A nanobody against a bacterial DUF2200 domain-containing protein

The target is a DUF2200 domain-containing protein from bacteria: MHRLFTMSFATIYPLYVQKVERKGHTREELNEVLEWLTGFDEAALERHIAAGTTVQELFEDAQLNPNASLITGVICGIRVEEIEDPLMQKIRYMDKLVDELARGKKMTSILRAA

The starting binder is a nanobody of 123 residues: QLQLVETGGGLVKPGGSLRLSCVVSGFDFDSAVMAWVRQAPGKELEWVSSILIVGNITYYEDSVKGRFTISTDNAKNTLYLQMSSLKPEDTAVYYCARHPSLWELFSPGPHHWGQGTQVTVSS

Modelled complex:
């Protein structure tokens, strides 16, 4: 099992909050992106943080947005659409969208529509 | 401007100890994902240890676990690697690095600045 998959979402979430807030964006905007991707509402997201849900468990419980496959491009030198491991790809979907928010893309562009 | 300056290397006998330091500037150290990586002569860059400074959460490559300790002094923007029970196999140039993302925690990823600091473990 990849060591990254057993990290708790509670460890990851504050890092993402800091990343977007440093660029002038809000936790509420971050939550909107995460909710769009995972299908969780705010209460479900909060429960996963409080429970120490691992990244693997989080994405196993998620109802991934059907438009997630429209997420393409590079994050940290990796083309997201080319990732073979399905769980790593879902993680990189999340990472890519959070990076787009931090870079100031419009929410209507971040939240992919067909 | 981002700077990472490694110090503290040297020649040490097997079983000895060294503490490496890395003074950083040019980014928010308190929220960083930092690492030590190393390169032995003729070898590829190898990940050694990482720290999520938020939460003080540490990770180690298996061969150094129990012998090396990563830590920080946030007031001094300084990352440390305390190395104990050193072996000849630990001989390498050690680099301080910043990870671009938490998803590189266990990768030797290419963030080092300066020339690193040489650690030589020999009798």
């Amino acid at each position: 099992m990849h060591r990254l998959f057993t990290m708790s979402f509670a460890t990851i979430y504050p890092l993402y909050v800091q990343k977007v807030e440093r660029k002038g964006h809000t936790r509420e905007e971050l939550n909107e992106v995460l909710e769009w991707l995972t299908g969780f509402d705010e209460a479900a997201l909060e429960r996963h943080i409080a429970a120490g849900t691992t990244v693997q468990e989080l994405f196993e419980d998620a109802q991934l947005n059907p438009n997630a496959s429209l997420i393409t491009g590079v994050i940290c030198g990796i083309r997201v659409e080319e990732i073979e491991d399905p769980l790593m790809q879902k993680i990189r979907y999340m990472d890519k969208l959070v990076d787009e928010l931090a870079r100031g893309k419009k929410m209507t562009s971040i939240l992919r529509a067909a | 401007q981002l700077q990472l300056v490694e110090t503290g290397g040297g020649l040490v006998k097997p079983g000895g100890s060294l503490r490496l330091s890395c003074v950083v500037s040019g980014f928010d150290f308190d929220s960083a994902v930092m690492a030590w990586v190393r390169q032995a002569p003729g070898k590829e860059l190898e990940w050694v240890s990482s720290i999520l400074i938020v939460g003080n959460i540490t990770y180690y490559e298996d061969s150094v676990k129990g012998r090396f300790t990563i830590s920080t002094d946030n007031a001094k923007n300084t990352l440390y690697l305390q190395m104990s029970s050193l072996k000849p196999e630990d001989t390498a140039v050690y680099y301080c690095a910043r990870h671009p993302s938490l998803w590189e925690l266990f990768s030797p990823g290419p963030h080092h600045w300066g020339q690193g600091t040489q650690v030589t473990v020999s009798s």

The site is mostly helical. On the target, Leu4, Ile12, Val55, Ile91 and Met94 form a hydrophobic patch, which receives Trp103 from the binder's CDR3 loop. Target Leu15 meets both CDR2 and CDR3, while target loops contribute Met7 and Cys76. The site also carries charge, from Arg3, Arg22, Arg92 and Asp95. Numbering runs sequentially along each chain and follows no antibody scheme. All structures and outcomes here come from computation, not measurement.

The first variant carries Leu105Val in CDR3 and is predicted to bind more tightly than the start. Leucine rests against target Met7, whereas the shorter valine only grazes Met7 and Leu4. Elsewhere, binder Leu102 gains contact with target Tyr16, and binder Asp28 loses its packing against target Arg22. The benefit may come from how the neighboring loop residues settle. Val105 is carried forward.

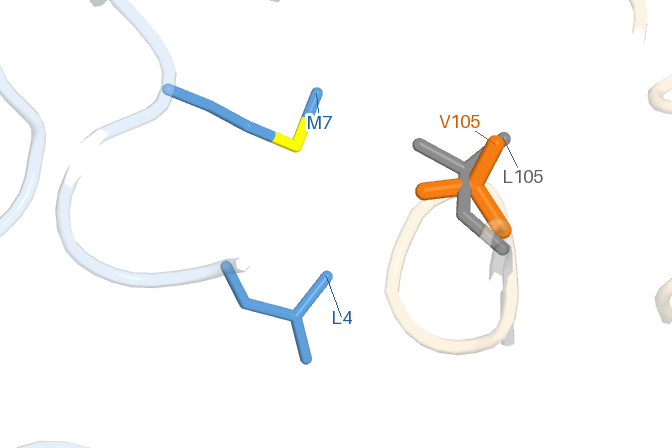
Leu105Val, with the old side chain in gray, the new one in orange, and target Leu4 and Met7 in blue. These views use one predicted model apiece and draw its polar contacts as dashes; the text goes by what most predictions agree on, which may be fewer bonds.

Tyr59Phe, in CDR2, is predicted to diminish binding relative to the best design so far. Tyrosine lightly brushes target Met7 and Thr11, and phenylalanine sits more firmly against Met7. That added packing does not explain the loss, though the missing hydroxyl may matter to the binder's own structure or solvation. Tyr59 stays.

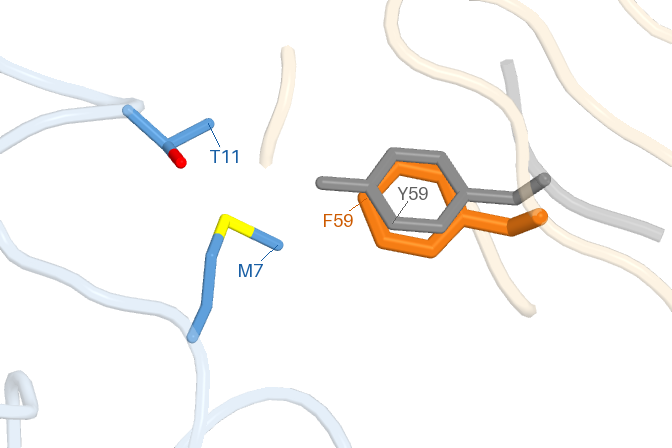
Tyr59Phe beside target Met7 and Thr11.

With Tyr59Ala at the same position, the predicted effect is strongly negative. The variant cannot be placed reliably on the target, so there are no new contacts to read. Since removing the ring costs more than removing only the hydroxyl, tyrosine may help shape the binding surface despite its light contact with target Met7 and Thr11.

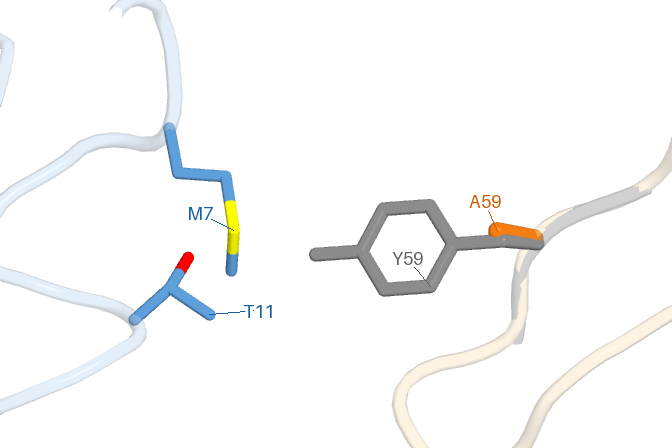
Tyr59Ala laid onto the earlier design's pose, with target Met7 and Thr11.

Glu104Tyr, in CDR3, is predicted to destabilize the complex. Glutamate forms a salt bridge with target Arg92. Tyrosine gives this up to lie against target Cys76 and hydrogen bond to its backbone. Binder Trp103 gains a hydrogen bond to target Asp95, but binder Leu52 and Leu102 lose their respective contacts with target Leu15 and Tyr16. The new interactions apparently do not repay these losses, and Glu104 is retained.

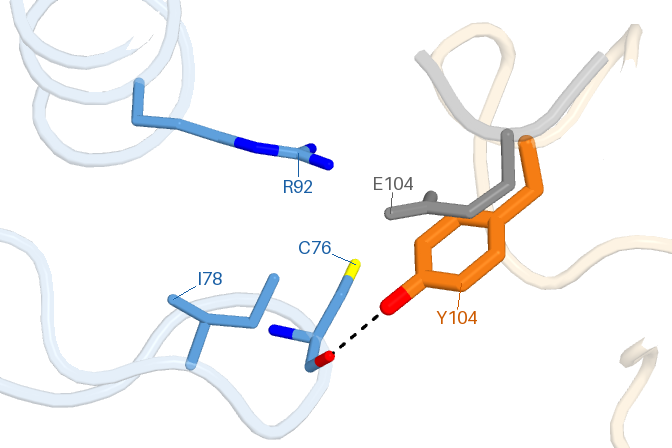
Glu104Tyr with target Cys76, Ile78 and Arg92.

The CDR2 variant Leu52Ile is expected to be a weaker binder and is set aside. Both isomers lean on target Leu15, so the contacts offer no explanation. Isoleucine branches closer to the backbone, which may fit this position less comfortably.

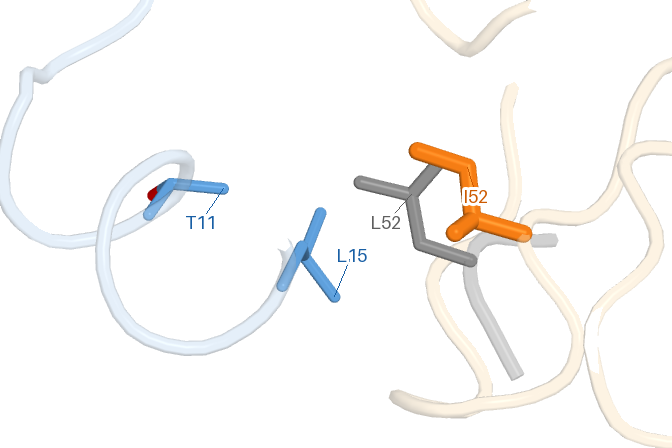
Leu52Ile near target Thr11 and Leu15.

Ser101Arg, in CDR3, is predicted to diminish binding sharply. In the best design so far, the serine hydrogen bonds to target Arg92 and Asp95, while the arginine variant yields no dependable model of the complex. A long cationic side chain plausibly has trouble fitting where a small hydroxyl sits. Serine remains.

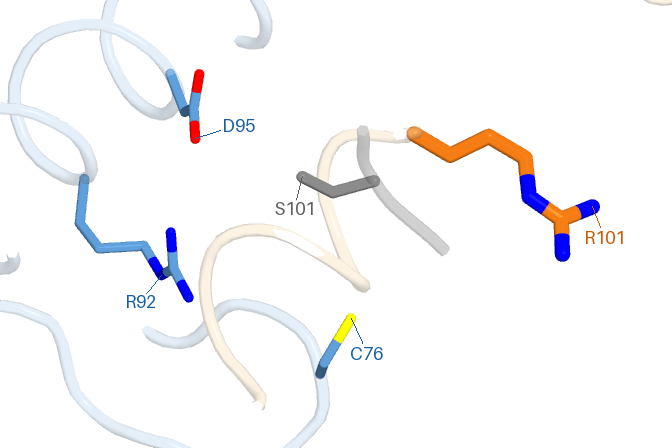
Ser101Arg with target Cys76, Arg92 and Asp95.

Further along CDR3, the Phe106Trp variant is predicted to bind much more weakly. Phenylalanine lies across target Arg3, Leu4 and Met7, and with tryptophan the binding arrangement becomes uncertain. Aromatic character alone seems insufficient here, perhaps because the larger indole cannot occupy the same space. Phe106 is kept.

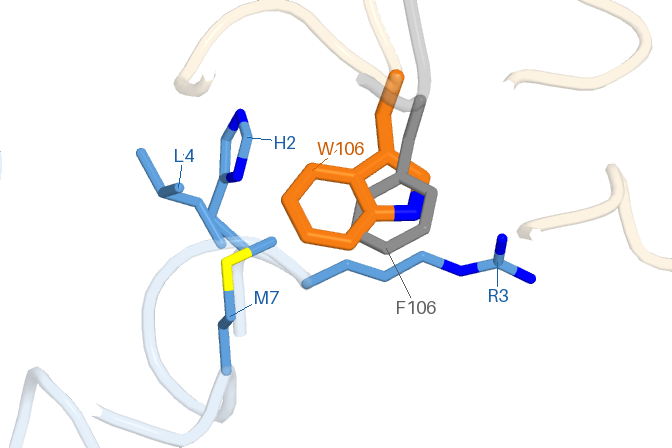
Phe106Trp beside target His2, Arg3, Leu4 and Met7.

For Glu104Phe, the predicted effect is large and negative. Phenylalanine cannot reproduce the salt bridge to target Arg92, and no trustworthy placement emerges. It also lacks the hydroxyl that offers tyrosine a polar alternative, which could be why it fares worse than that replacement.

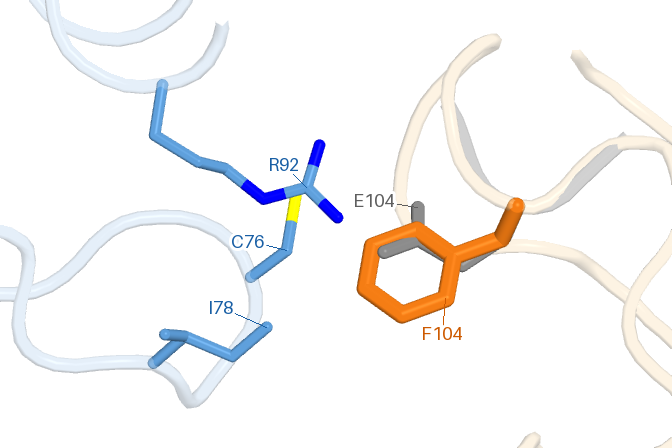
Glu104Phe with target Cys76, Ile78 and Arg92.

Leu102Val, in CDR3, is predicted to boost binding. Leucine contacts target Ile12, Leu15 and Tyr16, and valine keeps Ile12 and Leu15. Binder Val54 meanwhile gains target Pro14, and binder Trp103 loses its packing with target Met94. A compact hydrophobic residue may let the loops seat better against this helix, although the mixed contact changes do not establish that. Val102 joins Val105 in the best design so far.

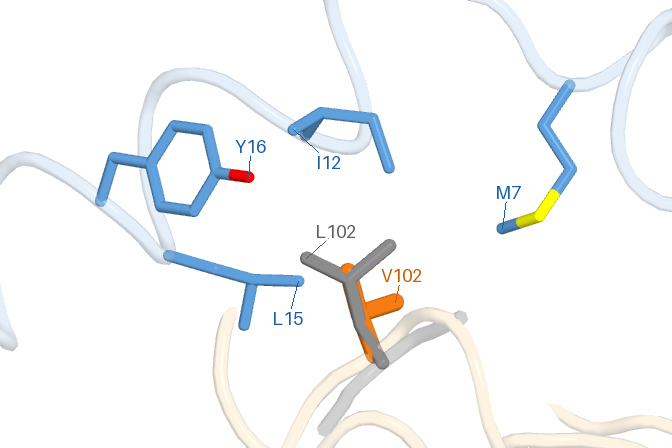
Leu102Val among target Met7, Ile12, Leu15 and Tyr16.

Asp28Thr, in CDR1, leaves predicted binding essentially unchanged. In the current model, aspartate only skims target Arg22, while threonine settles against it. An acid near an arginine can look important, but this comparison suggests that the charge is dispensable in this setting. The design keeps Asp28.

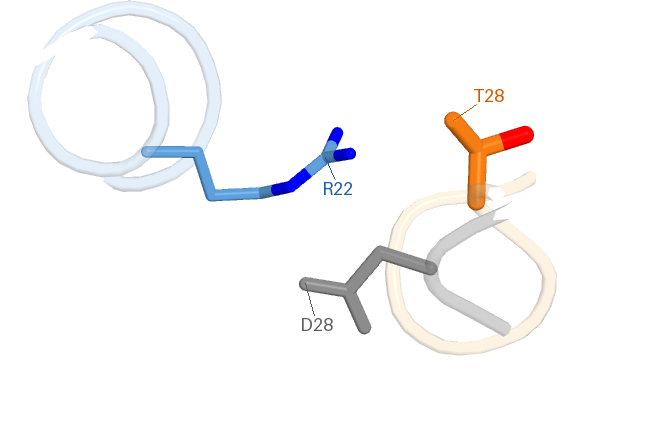
Asp28Thr next to target Arg22.

Val54Leu, in CDR2, is predicted to stabilize the complex. Valine contacts target Pro14, Leu15 and Gln18, whereas leucine confines its packing to the nonpolar Pro14 and Leu15. Binder Ser101 loses its hydrogen bond to target Asp95, and binder Trp103 its packing with target Leu4. The longer side chain may cover the hydrophobic surface better, but the contacts alone do not account for the gain. Leu54 is carried forward.

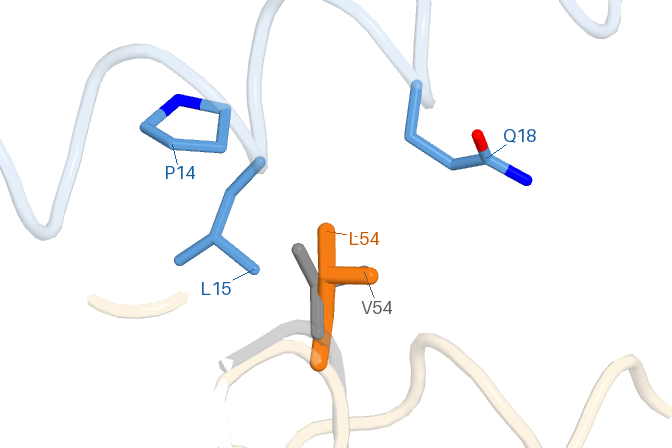
Val54Leu with target Pro14, Leu15 and Gln18.

On this background, the Glu104Trp variant is predicted to bind more weakly. Glutamate now touches target Cys76 as well as pairing with Arg92. Tryptophan lies against target Cys76 and Ile78 but loses the salt bridge. Tyrosine, phenylalanine and tryptophan all fall short, suggesting that the charge pair is worth more than aromatic packing against this target loop. Glu104 stays.

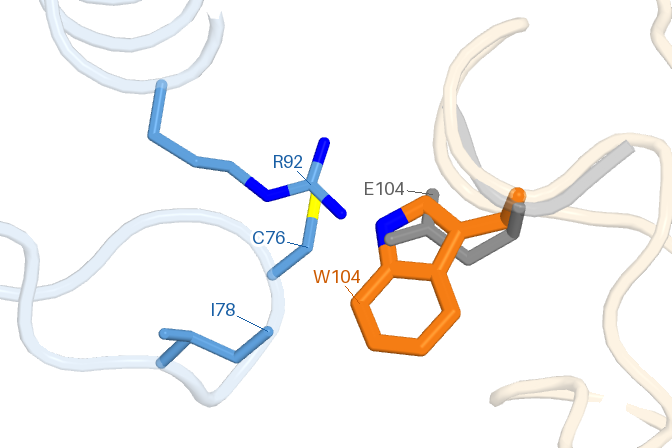
Glu104Trp with target Cys76, Ile78 and Arg92.

Ser31Asp, in CDR1, is expected to give a far weaker binder. Serine nestles against target Gln18 and hydrogen bonds to Arg22. Aspartate might seem a natural partner for that arginine, yet the variant has no well-defined bound position. The serine's size and hydrogen-bond geometry may matter more than complementary charge, and it is retained.

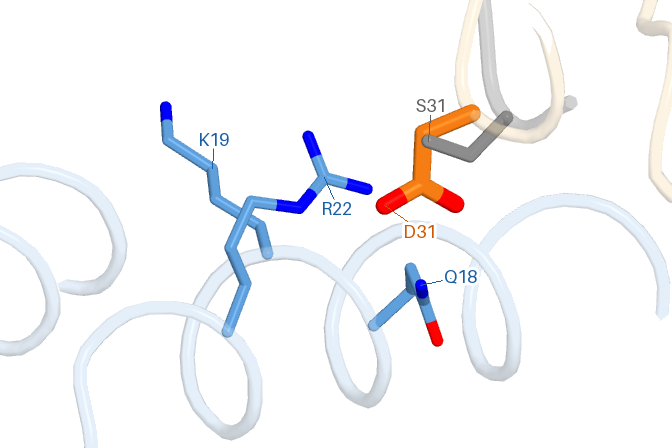
Ser31Asp laid onto the earlier design's pose, with target Gln18, Lys19 and Arg22.

Trp103Glu, in CDR3, is predicted to destabilize the complex severely. Tryptophan contacts target Ile12, Val55, Ile91, Met94 and Asp95 and hydrogen bonds to Tyr16. With glutamate, the complex cannot be modelled with any assurance. The likely cost is both the loss of a broad nonpolar surface and the arrival of a negative charge in a hydrophobic patch beside target Asp95. Trp103 stays.

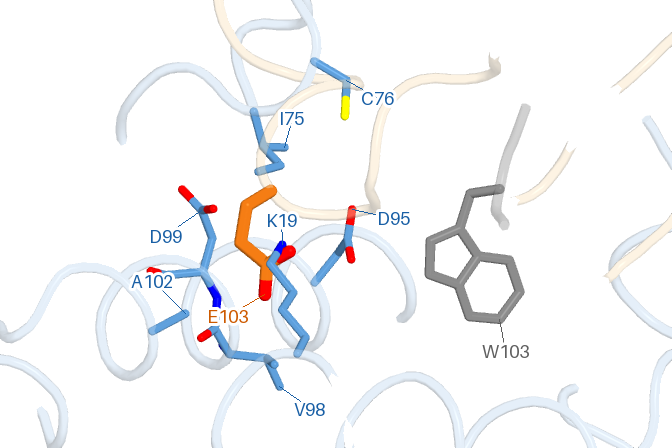
Trp103Glu laid onto the earlier design's pose, with target residues including Lys19, Ile75, Cys76 and Asp95.

The predicted effect of Ser101Phe is strongly negative. By now the serine makes only glancing contact with target Cys76, Arg92 and Asp95, yet replacing it leaves the binder without a reliable placement. Phenylalanine is neutral, so its shared outcome with arginine points to bulk as a probable cause.

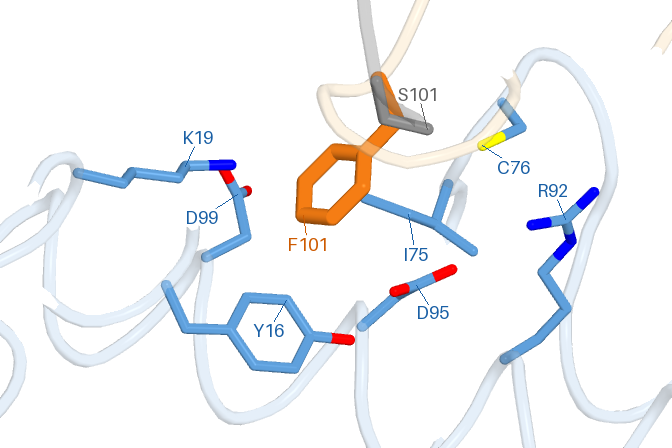
Ser101Phe among target residues including Tyr16, Cys76, Arg92 and Asp95.

Val102Trp is predicted to diminish binding greatly. Valine touches target Ile12 and Leu15. Tryptophan also reaches target Leu4, Met7, Tyr16 and Ile91, and hydrogen bonds to Tyr16. Its neighbor, binder Trp103, loses target Ile12 and its own bond to Tyr16, picking up Leu4 and Cys76. Binder Leu54 gains target Gln18, and binder Lys65 no longer sits near the like-charged target Arg3. Despite these apparent gains, the new indole seems to compete with Trp103 for the same patch. Val102 is kept.

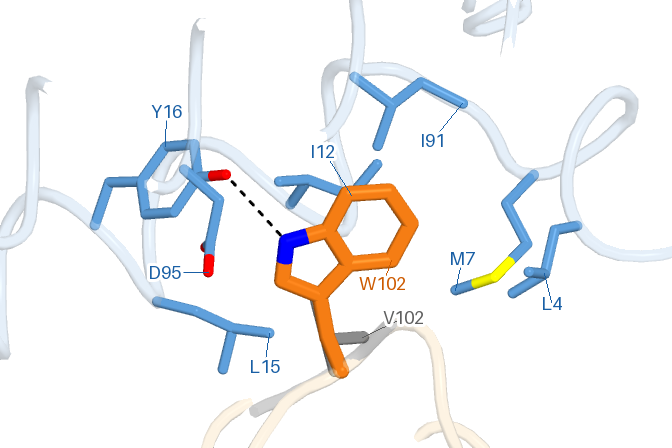
Val102Trp among target residues including Leu4, Met7, Ile12, Leu15, Tyr16 and Ile91.

Ser101Arg, now in a design containing Val102 and Leu54, is again predicted to bind far more weakly. This time its contacts can be read. Where serine just brushes target Cys76, Arg92 and Asp95, arginine lies against Ile75, Cys76 and Asp99 and forms salt bridges with Asp95 and Asp99. It also approaches the positive target Lys19, and binder Pro100 loses contact with target Cys76. Repulsion may contribute, but crowding better fits all the replacements at this position. Ser101 remains.

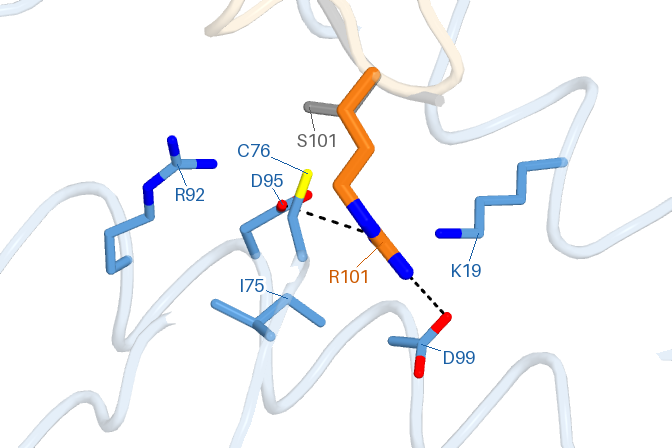
Ser101Arg with target Lys19, Ile75, Cys76, Arg92, Asp95 and Asp99.

The best design overall combines Leu105Val, Leu102Val and Val54Leu. It is predicted to bind much more tightly than the start, and its interface is modelled with confidence.

Its sequence is: QLQLVETGGGLVKPGGSLRLSCVVSGFDFDSAVMAWVRQAPGKELEWVSSILILGNITYYEDSVKGRFTISTDNAKNTLYLQMSSLKPEDTAVYYCARHPSVWEVFSPGPHHWGQGTQVTVSS

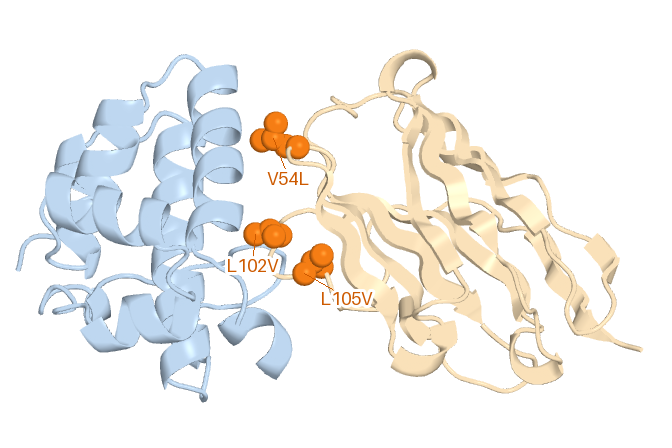
The whole final complex, with the target in pale blue, the binder in pale orange, and the side chains from Val54Leu, Leu102Val and Leu105Val as orange spheres.

For this target, the predictions favor an interface built around binder Trp103, which covers the hydrophobic patch and hydrogen bonds to target Tyr16. Around it they favor nonpolar side chains of the appropriate size: valine at 102 against target Ile12 and Leu15, valine at 105 against target Met7, and phenylalanine at 106 across target Arg3, Leu4 and Met7. In CDR2 they prefer leucine at 54, over target Pro14 and Leu15, along with leucine at 52 and tyrosine at 59.

Among the binder's polar positions, the predictions favor glutamate at 104 to pair with target Arg92, serine at 31 to meet target Gln18 and Arg22, and a small serine at 101. Position 28 accepts either aspartate or threonine. They argue against bulky residues at 101, tryptophan at 102 or 106, aromatics at 104, and acids at 31 or 103. Extra contacts, even salt bridges, are a poor guide here when they come at the expense of those CDR3 already makes.